Designing a nanobody against a plant UDP N-acetylglucosamine O-acyltransferase domain protein

The surface in question is a patch of beta strands and neighbouring loops, where acidic, basic and small polar side chains mix with a few hydrophobic ones. It belongs to a UDP N-acetylglucosamine O-acyltransferase C-terminal domain-containing protein from flowering plants (Mesangiospermae), and the sequence may be just one domain.

Target: MRALVKVGGKRLSSALSSLSSPYIRRFCSSLNSGSVHPSANVHPNAVLGQGVSIGPFCTVGSSAKVGNGCRLYPGSHIFGNTEVGERCVLLTGAIVGDDLPGRTVLGCDNVIGHHAVVGVKCQDLKYKSGDECFLDVGDNNDIREHTSIHRSSKSSDITAIGNNNLIMGSCHIAHDCKIGNNIIFANNTLLAGHVVVEIRSLRKAYQKIFMPADENSGDFEERISHVELHAELAHIPAVRSMVQSIRDSFEGKRRGICKFRHWNGS

Starting nanobody (VHH, 118 residues): EVQLVESGGGLVQPGGSLRLSCTASGMISDFFSWGWYRQAPGNQRELAATIYDGGPTYYADSVKGRFTISRDKNTVYLQMNSLKPEDTAVYYCHLRRIYNKLFVSSYWGQGTQVTVSS

This is the structural model for those sequences.
Amino acid sequence: MRALVKVGGKRLSSALSSLSSPYIRRFCSSLNSGSVHPSANVHPNAVLGQGVSIGPFCTVGSSAKVGNGCRLYPGSHIFGNTEVGERCVLLTGAIVGDDLPGRTVLGCDNVIGHHAVVGVKCQDLKYKSGDECFLDVGDNNDIREHTSIHRSSKSSDITAIGNNNLIMGSCHIAHDCKIGNNIIFANNTLLAGHVVVEIRSLRKAYQKIFMPADENSGDFEERISHVELHAELAHIPAVRSMVQSIRDSFEGKRRGICKFRHWNGS
Amino acid sequence: EVQLVESGGGLVQPGGSLRLSCTASGMISDFFSWGWYRQAPGNQRELAATIYDGGPTYYADSVKGRFTISRDKNTVYLQMNSLKPEDTAVYYCHLRRIYNKLFVSSYWGQGTQVTVSS
């Protein structure tokens, strides 16, 4: 068994010092060099980036894509159609993804704490076996020990977590929650399904573009322009990103999108 | 609005093959998932096979090894081999987009009947 990671990354040094084992220090060093431990079960079809280190007793499934510089600590697992961005850390016992139909996406620089479970099937009794369900997690999130984050309950919805969040130990984020950026969840915060935290401006922008209140709201292009020029909304990065995505759908050979939609963020 | 046009359904004997196709109106440069659901009489619609952006595929256990999904530009195909009576269903093409990682849009075809009987 190899390996210690010698890390410029501050998050790992705290976990390493708490264990104090020479085995853990040697394992961490090996992770910096990008290696797959012989006791890991990495499917040949898994896509591993450069410098990825995978400790003993890990599982990486056939549909997994692991970004450059990721570190999987002993006994962590990636299941199903799961994409993990660059420089993510899965601590001992962490589970990301599910073999059921759907997709789990994590951005870059996330830390998945000990025995956290991220991107598994929801607990909603209305979930139908075989439905595609989804989780999207942005960048720079610290998801602490024993936290559970579930996929959506239906293929028409998604559980979403933005960037730079601290989700303290033993939290639960249920199906179809929408979590914004720069949020701190205290220990044992339990969210029921469909909870929305600090994404109100993005929802407001979407409604103005796709769900006009009356006939005097203007045509589709006018509604997009109103959001781009809106005093409060125009400066919000998430709103600008959404608007850019909408406008990109009309460039070149790309097809336009439906100009009216019902809001499904329940 | 994305319109999906399906073709290739029909009547076939057990052990036979069919190839379904689903063509999207205009050029599809991005999607989250694109694939096939099926619905037998009296049953709920279920996922049969799909392609996700980036290339991963999924197959239901009941069709794994017999069905192959593929994509060429604006068309997704479902090659169905070794067909069984249990594969009898209306097959629906489905395309999904997700905007800003939050808003799911689903597009469905009209359905094409596949019947497997002696």

All structures and outcomes here come from structure prediction, and none has been measured. Numbering runs sequentially along each chain, with no antibody scheme applied. Each variant is built on the best design so far, called the reference, and compared with it. The first reference is the starting nanobody, which the model cannot place reliably on the target.

1. V104Y/Y107F enlarges one CDR3 side chain and removes the hydroxyl from another, neither with an established target partner. The variant is predicted to bind more weakly. It still has no dependable placement, so contacts cannot explain the difference, and the starting sequence remains the reference.

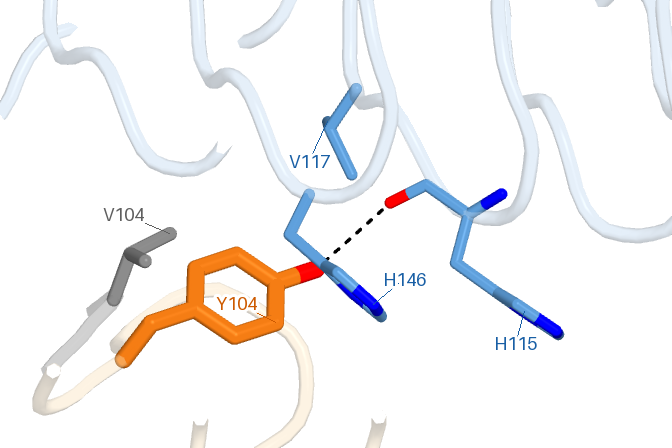
V104Y near target His115, Val117 and His146, with the old binder laid onto the new pose, the old side chain gray, the new one orange and target residues blue. These views use one predicted model apiece and draw its polar contacts as dashes; the text goes by what most predictions agree on, which may be fewer bonds.

2. P56N/L102R replaces a CDR2 proline and a CDR3 leucine, again without reliable earlier contacts. The modelled interaction gets much stronger, and this becomes the reference. In the pose that emerges, binder Asn56 rests against target Ser63 and hydrogen bonds to its backbone and to target Asn81. Binder Arg102 lies along target Lys178, bonds to its backbone and forms a salt bridge with target Glu198. Polar attachments in two loops plausibly settle the nanobody, though neither mutation can be credited separately.

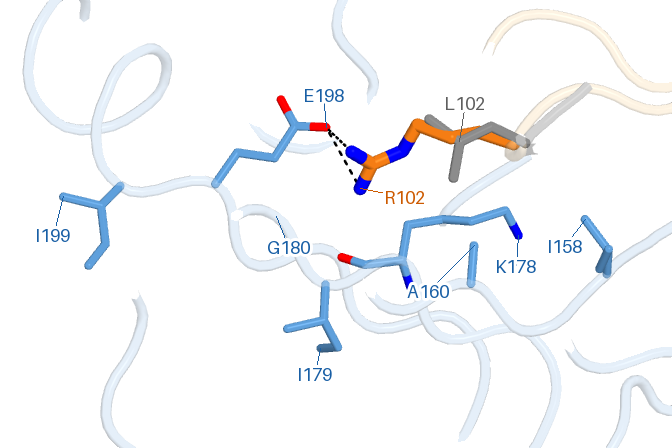
L102R beside target Ile158, Ala160, Lys178 and Glu198.

3. F32M/R102W changes the CDR1 phenylalanine lying against target Arg103 and Phe134, along with the arginine paired with target Glu198. Predicted binding is about the same, so the reference stands. The pose shifts: binder Met32 retains only target Phe134, while binder Trp102 meets target Lys178, Val196, Glu198 and Tyr206. The broad indole ring may make up for lost salt bridges, including one between binder Asp53 and target Arg103.

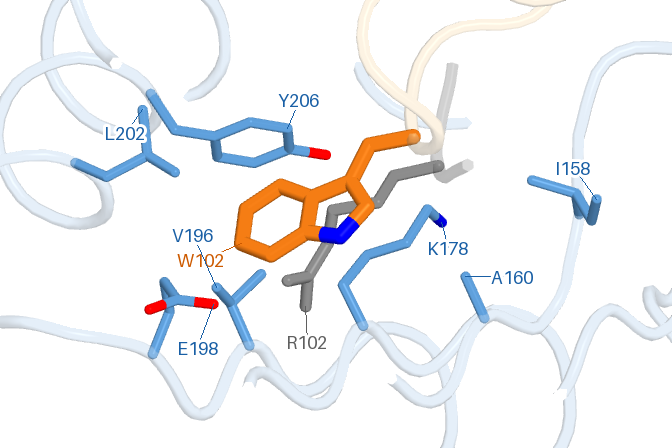
R102W near target Lys178, Val196, Glu198 and Tyr206, with the old binder laid onto the new pose.

4. D53S removes the CDR2 carboxylate that pairs with target Arg103. This variant underperforms in silico and is dropped. Serine still hydrogen bonds to that arginine, which suggests that a neutral hydroxyl is an incomplete substitute for a negative charge here.

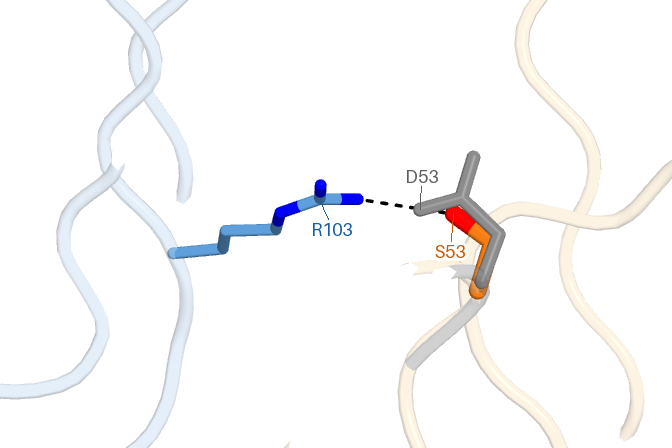
D53S beside target Arg103.

5. N56P/S106E restores proline in place of the asparagine bonded to target Ser63 and Asn81, and puts an acid at a CDR3 position with no steady contact. Binding is predicted to be weaker, and neither mutation is kept. Binder Pro56 only grazes target Asn81 and Arg103, binder Glu106 touches target Ser156, and binder Asp53 loses its salt bridge. Proline's inability to donate hydrogen bonds is a likely cause, although the glutamate may contribute.

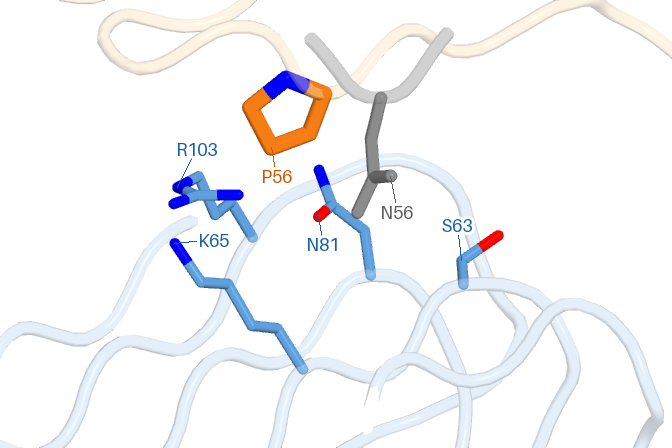
N56P among target Ser63, Lys65, Asn81 and Arg103.

6. Y52W/N56Q enlarges two CDR2 residues. The tyrosine sits against target Asn81 and Arg103 and hydrogen bonds to target Glu132, while the asparagine bonds to target Ser63 and Asn81. The modelled interaction gets far weaker, leaving the reference in place. No reliable pose survives, perhaps because one or both larger side chains cannot fit the existing hydrogen bond geometry.

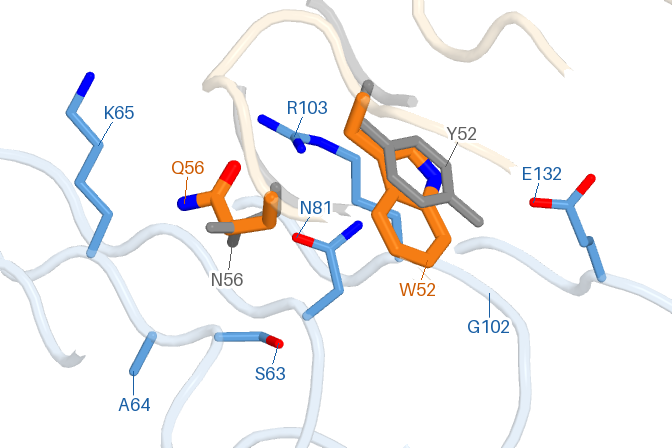
Y52W/N56Q with target Ser63, Asn81, Arg103 and Glu132.

7. G54N adds a side chain to a CDR2 glycine whose backbone hydrogen bonds to target Lys65. The variant is predicted to bind more tightly and becomes the reference. Binder Asn54 nestles against target Lys65 and Arg103 and hydrogen bonds to target Asn81, while neighbouring binder contacts adjust. This mutation acts alone, and the likely benefit is that a small amide fills a polar space that glycine leaves empty.

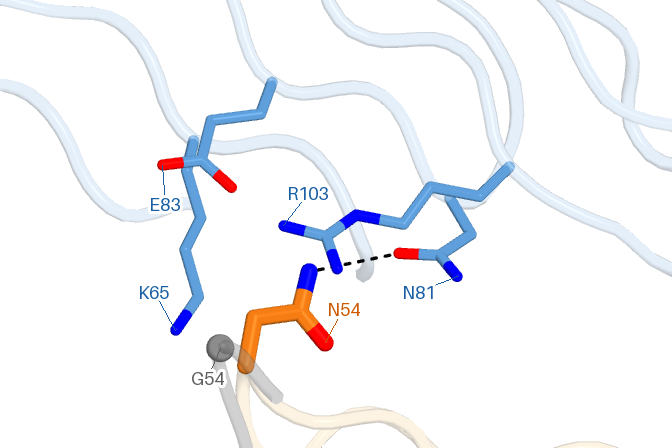
G54N among target Lys65, Asn81, Glu83 and Arg103.

8. S33N/S105A changes a CDR1 serine that just brushes target Glu132 and a CDR3 serine with no lasting contact. It outperforms the reference in silico, and both mutations carry forward. Binder Asn33 hydrogen bonds to target Glu132, whereas binder Ala105 finds no partner. Among other adjustments, binder Asn54 gains a hydrogen bond to target Glu83. The longer reach of asparagine is an appealing explanation, but an indirect effect of the alanine remains possible.

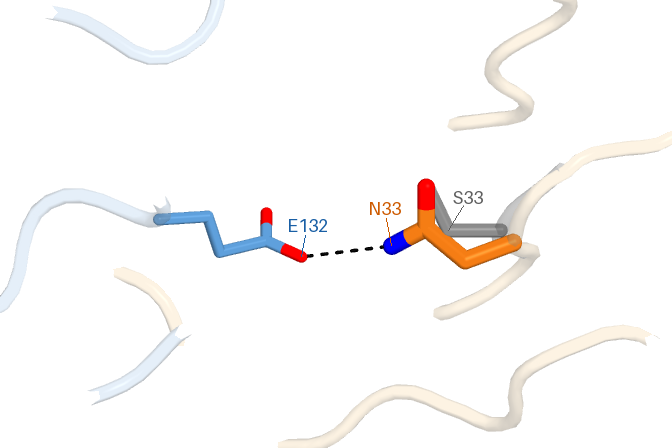
S33N beside target Glu132, with the old binder laid onto the new pose.

9. R102Y/V104A alters two CDR3 contacts. The arginine currently touches target Lys178, bonds to the backbone of target Ile179 and pairs with target Glu198, and the valine covers target Ser156, Asp157 and Ile158. Predicted binding is much weaker, so the variant is discarded. Binder Tyr102 keeps only the lysine contact, and binder Ala104 has no steady partner. Losing polar bonds and close packing together probably loosens the loop.

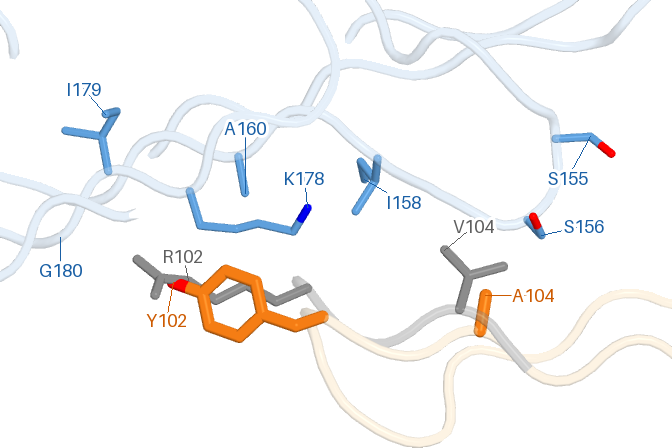
R102Y/V104A near target Ser156, Ile158, Lys178 and Ile179.

10. R97L/V104A again shortens the valine covering target Ser156 through Ile158, this time also replacing a CDR3 arginine that has no regular target partner. The modelled interaction gets weaker, and the reference holds. Neither new residue makes steady contact. The pose shifts, bringing binder Phe103 against target Phe134, Ser156 and Asp157. Both variants containing V104A lose ground, which hints that valine's bulk matters, though neither isolates it.

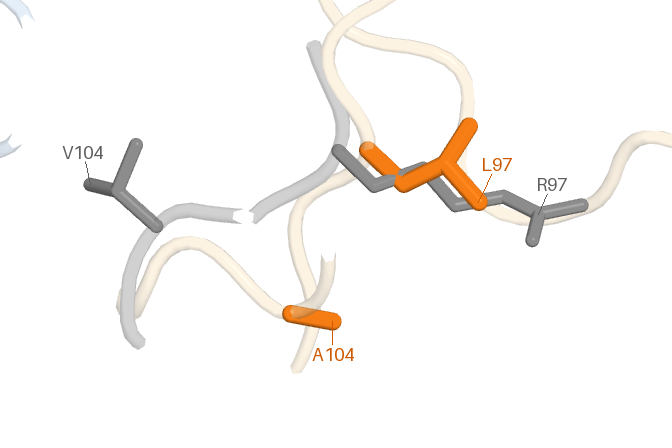
R97L/V104A with the old binder laid onto the new pose and no target residue close enough to draw.

11. I98R puts a long, positive side chain at a CDR3 position that lightly touches target Ile158. It underperforms by a wide margin in silico and is not kept. Binder Arg98 forms a salt bridge with target Asp136, but binder Val104 loses contact with target Ser156 and Ile158. The new charge pair apparently fails to repay the disturbed packing.

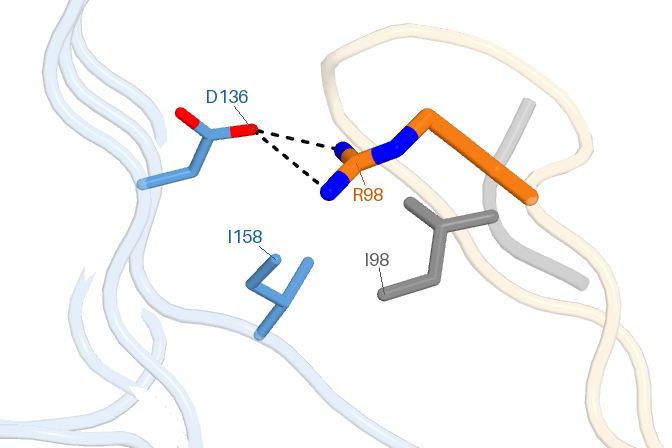
I98R beside target Asp136 and Ile158.

12. I98R/R102Y combines that same mutation near target Ile158 with replacement of the arginine that reaches target Lys178, Ile179 and Glu198. The variant is predicted to bind more weakly than the reference and is set aside. In a shifted pose, binder Arg98 pairs with target Asp136 but approaches the like charge of target Arg103. Binder Tyr102 lies against target Ala160 and Lys178 and makes a backbone hydrogen bond with target Ile158. The loss is smaller than with I98R alone, so tyrosine may help in this setting.

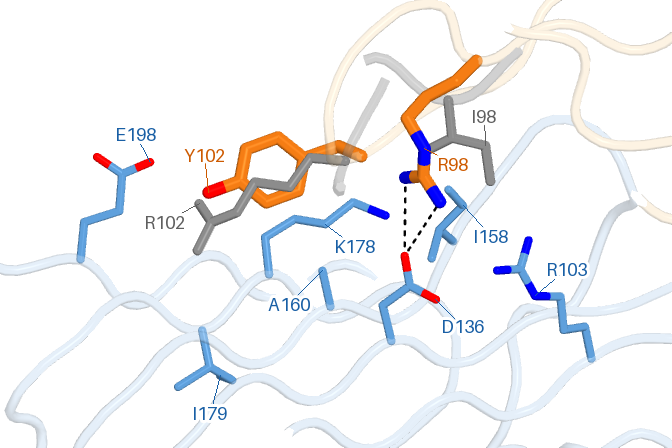
I98R/R102Y with target Arg103, Asp136, Ile158, Ala160 and Lys178.

13. D53E/Y58L lengthens the acid that pairs with target Arg103 close to target Glu83, and replaces the CDR2 ring resting on target Pro101. The modelled interaction gets much weaker, and both mutations are dropped. Binder Glu53 keeps the salt bridge, binder Leu58 touches target Pro101 and Glu132, and binder Asn54 loses its packing against target Glu83. These modest changes do not readily explain so large a loss.

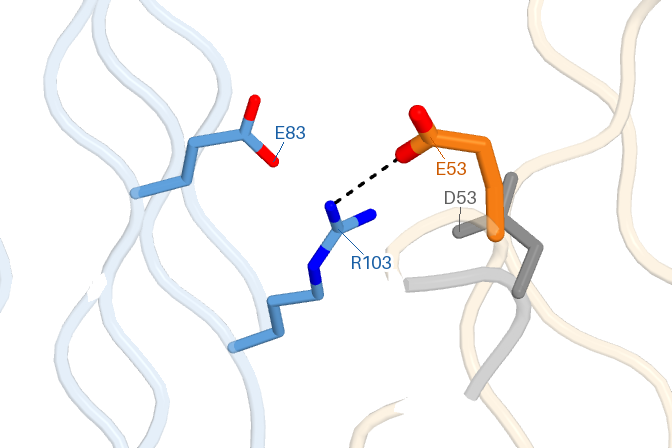
D53E beside target Glu83 and Arg103.

14. I28Q/Y52H changes a CDR1 isoleucine without steady contacts, plus the tyrosine that touches target Asn81 and Arg103 and bonds to target Glu132 and the target Gly102 backbone. Far weaker binding is predicted, so the reference stays. The model can no longer place the nanobody with confidence. Histidine probably cannot span the tyrosine's partners, although the CDR1 mutation could also matter.

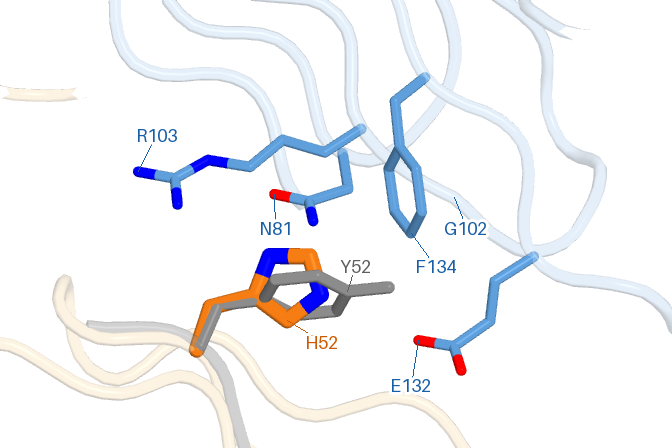
Y52H near target Asn81, Gly102, Arg103 and Glu132, with the variant laid onto the earlier design's pose.

15. I28L/Y52P treats the same noncontacting isoleucine more conservatively and swaps the tyrosine linking target Gly102 and Glu132 for proline. The variant underperforms severely in silico and is rejected. Again there is no trustworthy pose. Tryptophan, histidine and proline at binder position 52 all coincide with this result, which points to a need for tyrosine, though each comes with a second mutation.

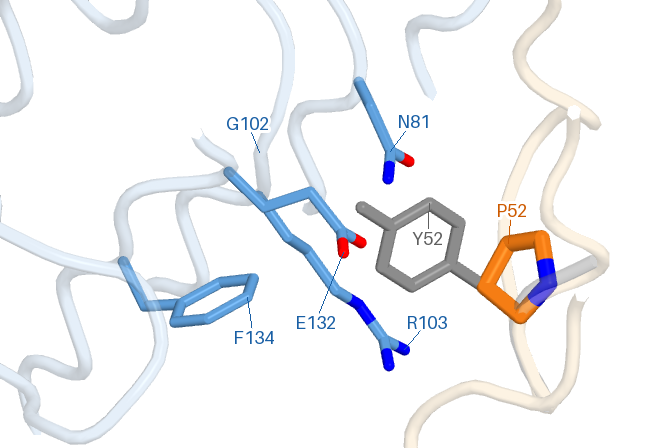
Y52P near target Asn81, Gly102, Arg103 and Glu132, with the variant laid onto the earlier design's pose.

16. K101R exchanges the CDR3 lysine lying against target Asp136 for another basic residue. The modelled interaction is essentially unchanged, and lysine is retained. Binder Arg101 adds a salt bridge with that aspartate, while binder Tyr52 loses contact with target Asn81. The two may cancel, or lysine may already supply most of the electrostatic attraction.

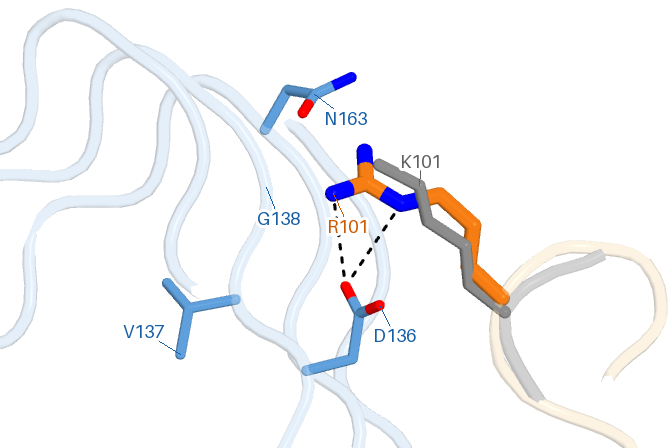
K101R near target Asp136, Val137, Gly138 and Asn163.

The best design overall is variant 8, which carries S33N/G54N/P56N/L102R/S105A. It has a confidently modelled interface and is predicted to bind far more tightly than the starting nanobody.

Final sequence: EVQLVESGGGLVQPGGSLRLSCTASGMISDFFNWGWYRQAPGNQRELAATIYDNGNTYYADSVKGRFTISRDKNTVYLQMNSLKPEDTAVYYCHLRRIYNKRFVASYWGQGTQVTVSS

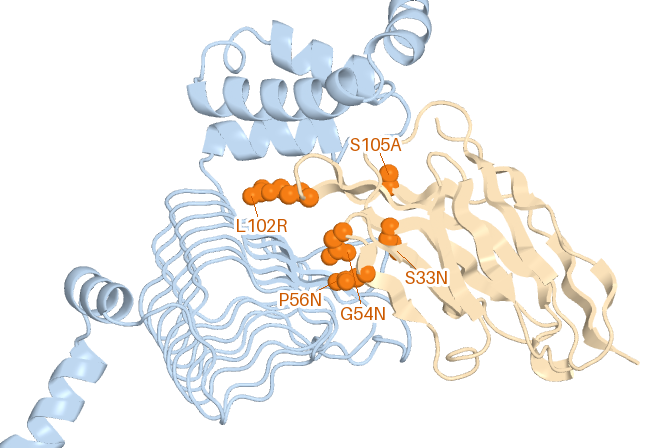
The whole final complex, with the target pale blue, the binder pale orange and side chains that differ from the start as orange spheres.

Against this target, the predictions favor a closely fitted polar CDR2. That means tyrosine at binder position 52 to link target Gly102 and Glu132, aspartate at 53 for target Arg103, and small amides at 54 and 56 for the patch formed by target Ser63, Lys65, Asn81 and Glu83. The evidence is cleanest for binder Asp53 and Asn54, since those positions are each changed alone. In the model, target Glu132 also gathers polar bonds from binder Asn33, Tyr37 and Arg96, with binder Leu47 alongside. Aromatic rings complete this region, with binder Phe32 against target Arg103 and Phe134, and binder Tyr58 on target Pro101.

In CDR3, the predictions favor valine's bulk at binder position 104, over target Ser156 through Ile158, and a large side chain at 102 that reaches target Lys178 and Glu198. Arginine serves there, and tryptophan does about as well when paired with F32M. Either lysine or arginine suits binder position 101. The predictions argue against replacing binder Tyr52, removing the charge of binder Asp53, shrinking binder Val104, introducing I98R or combining D53E with Y58L. An added salt bridge brings no predicted gain here when existing packing is lost along the way.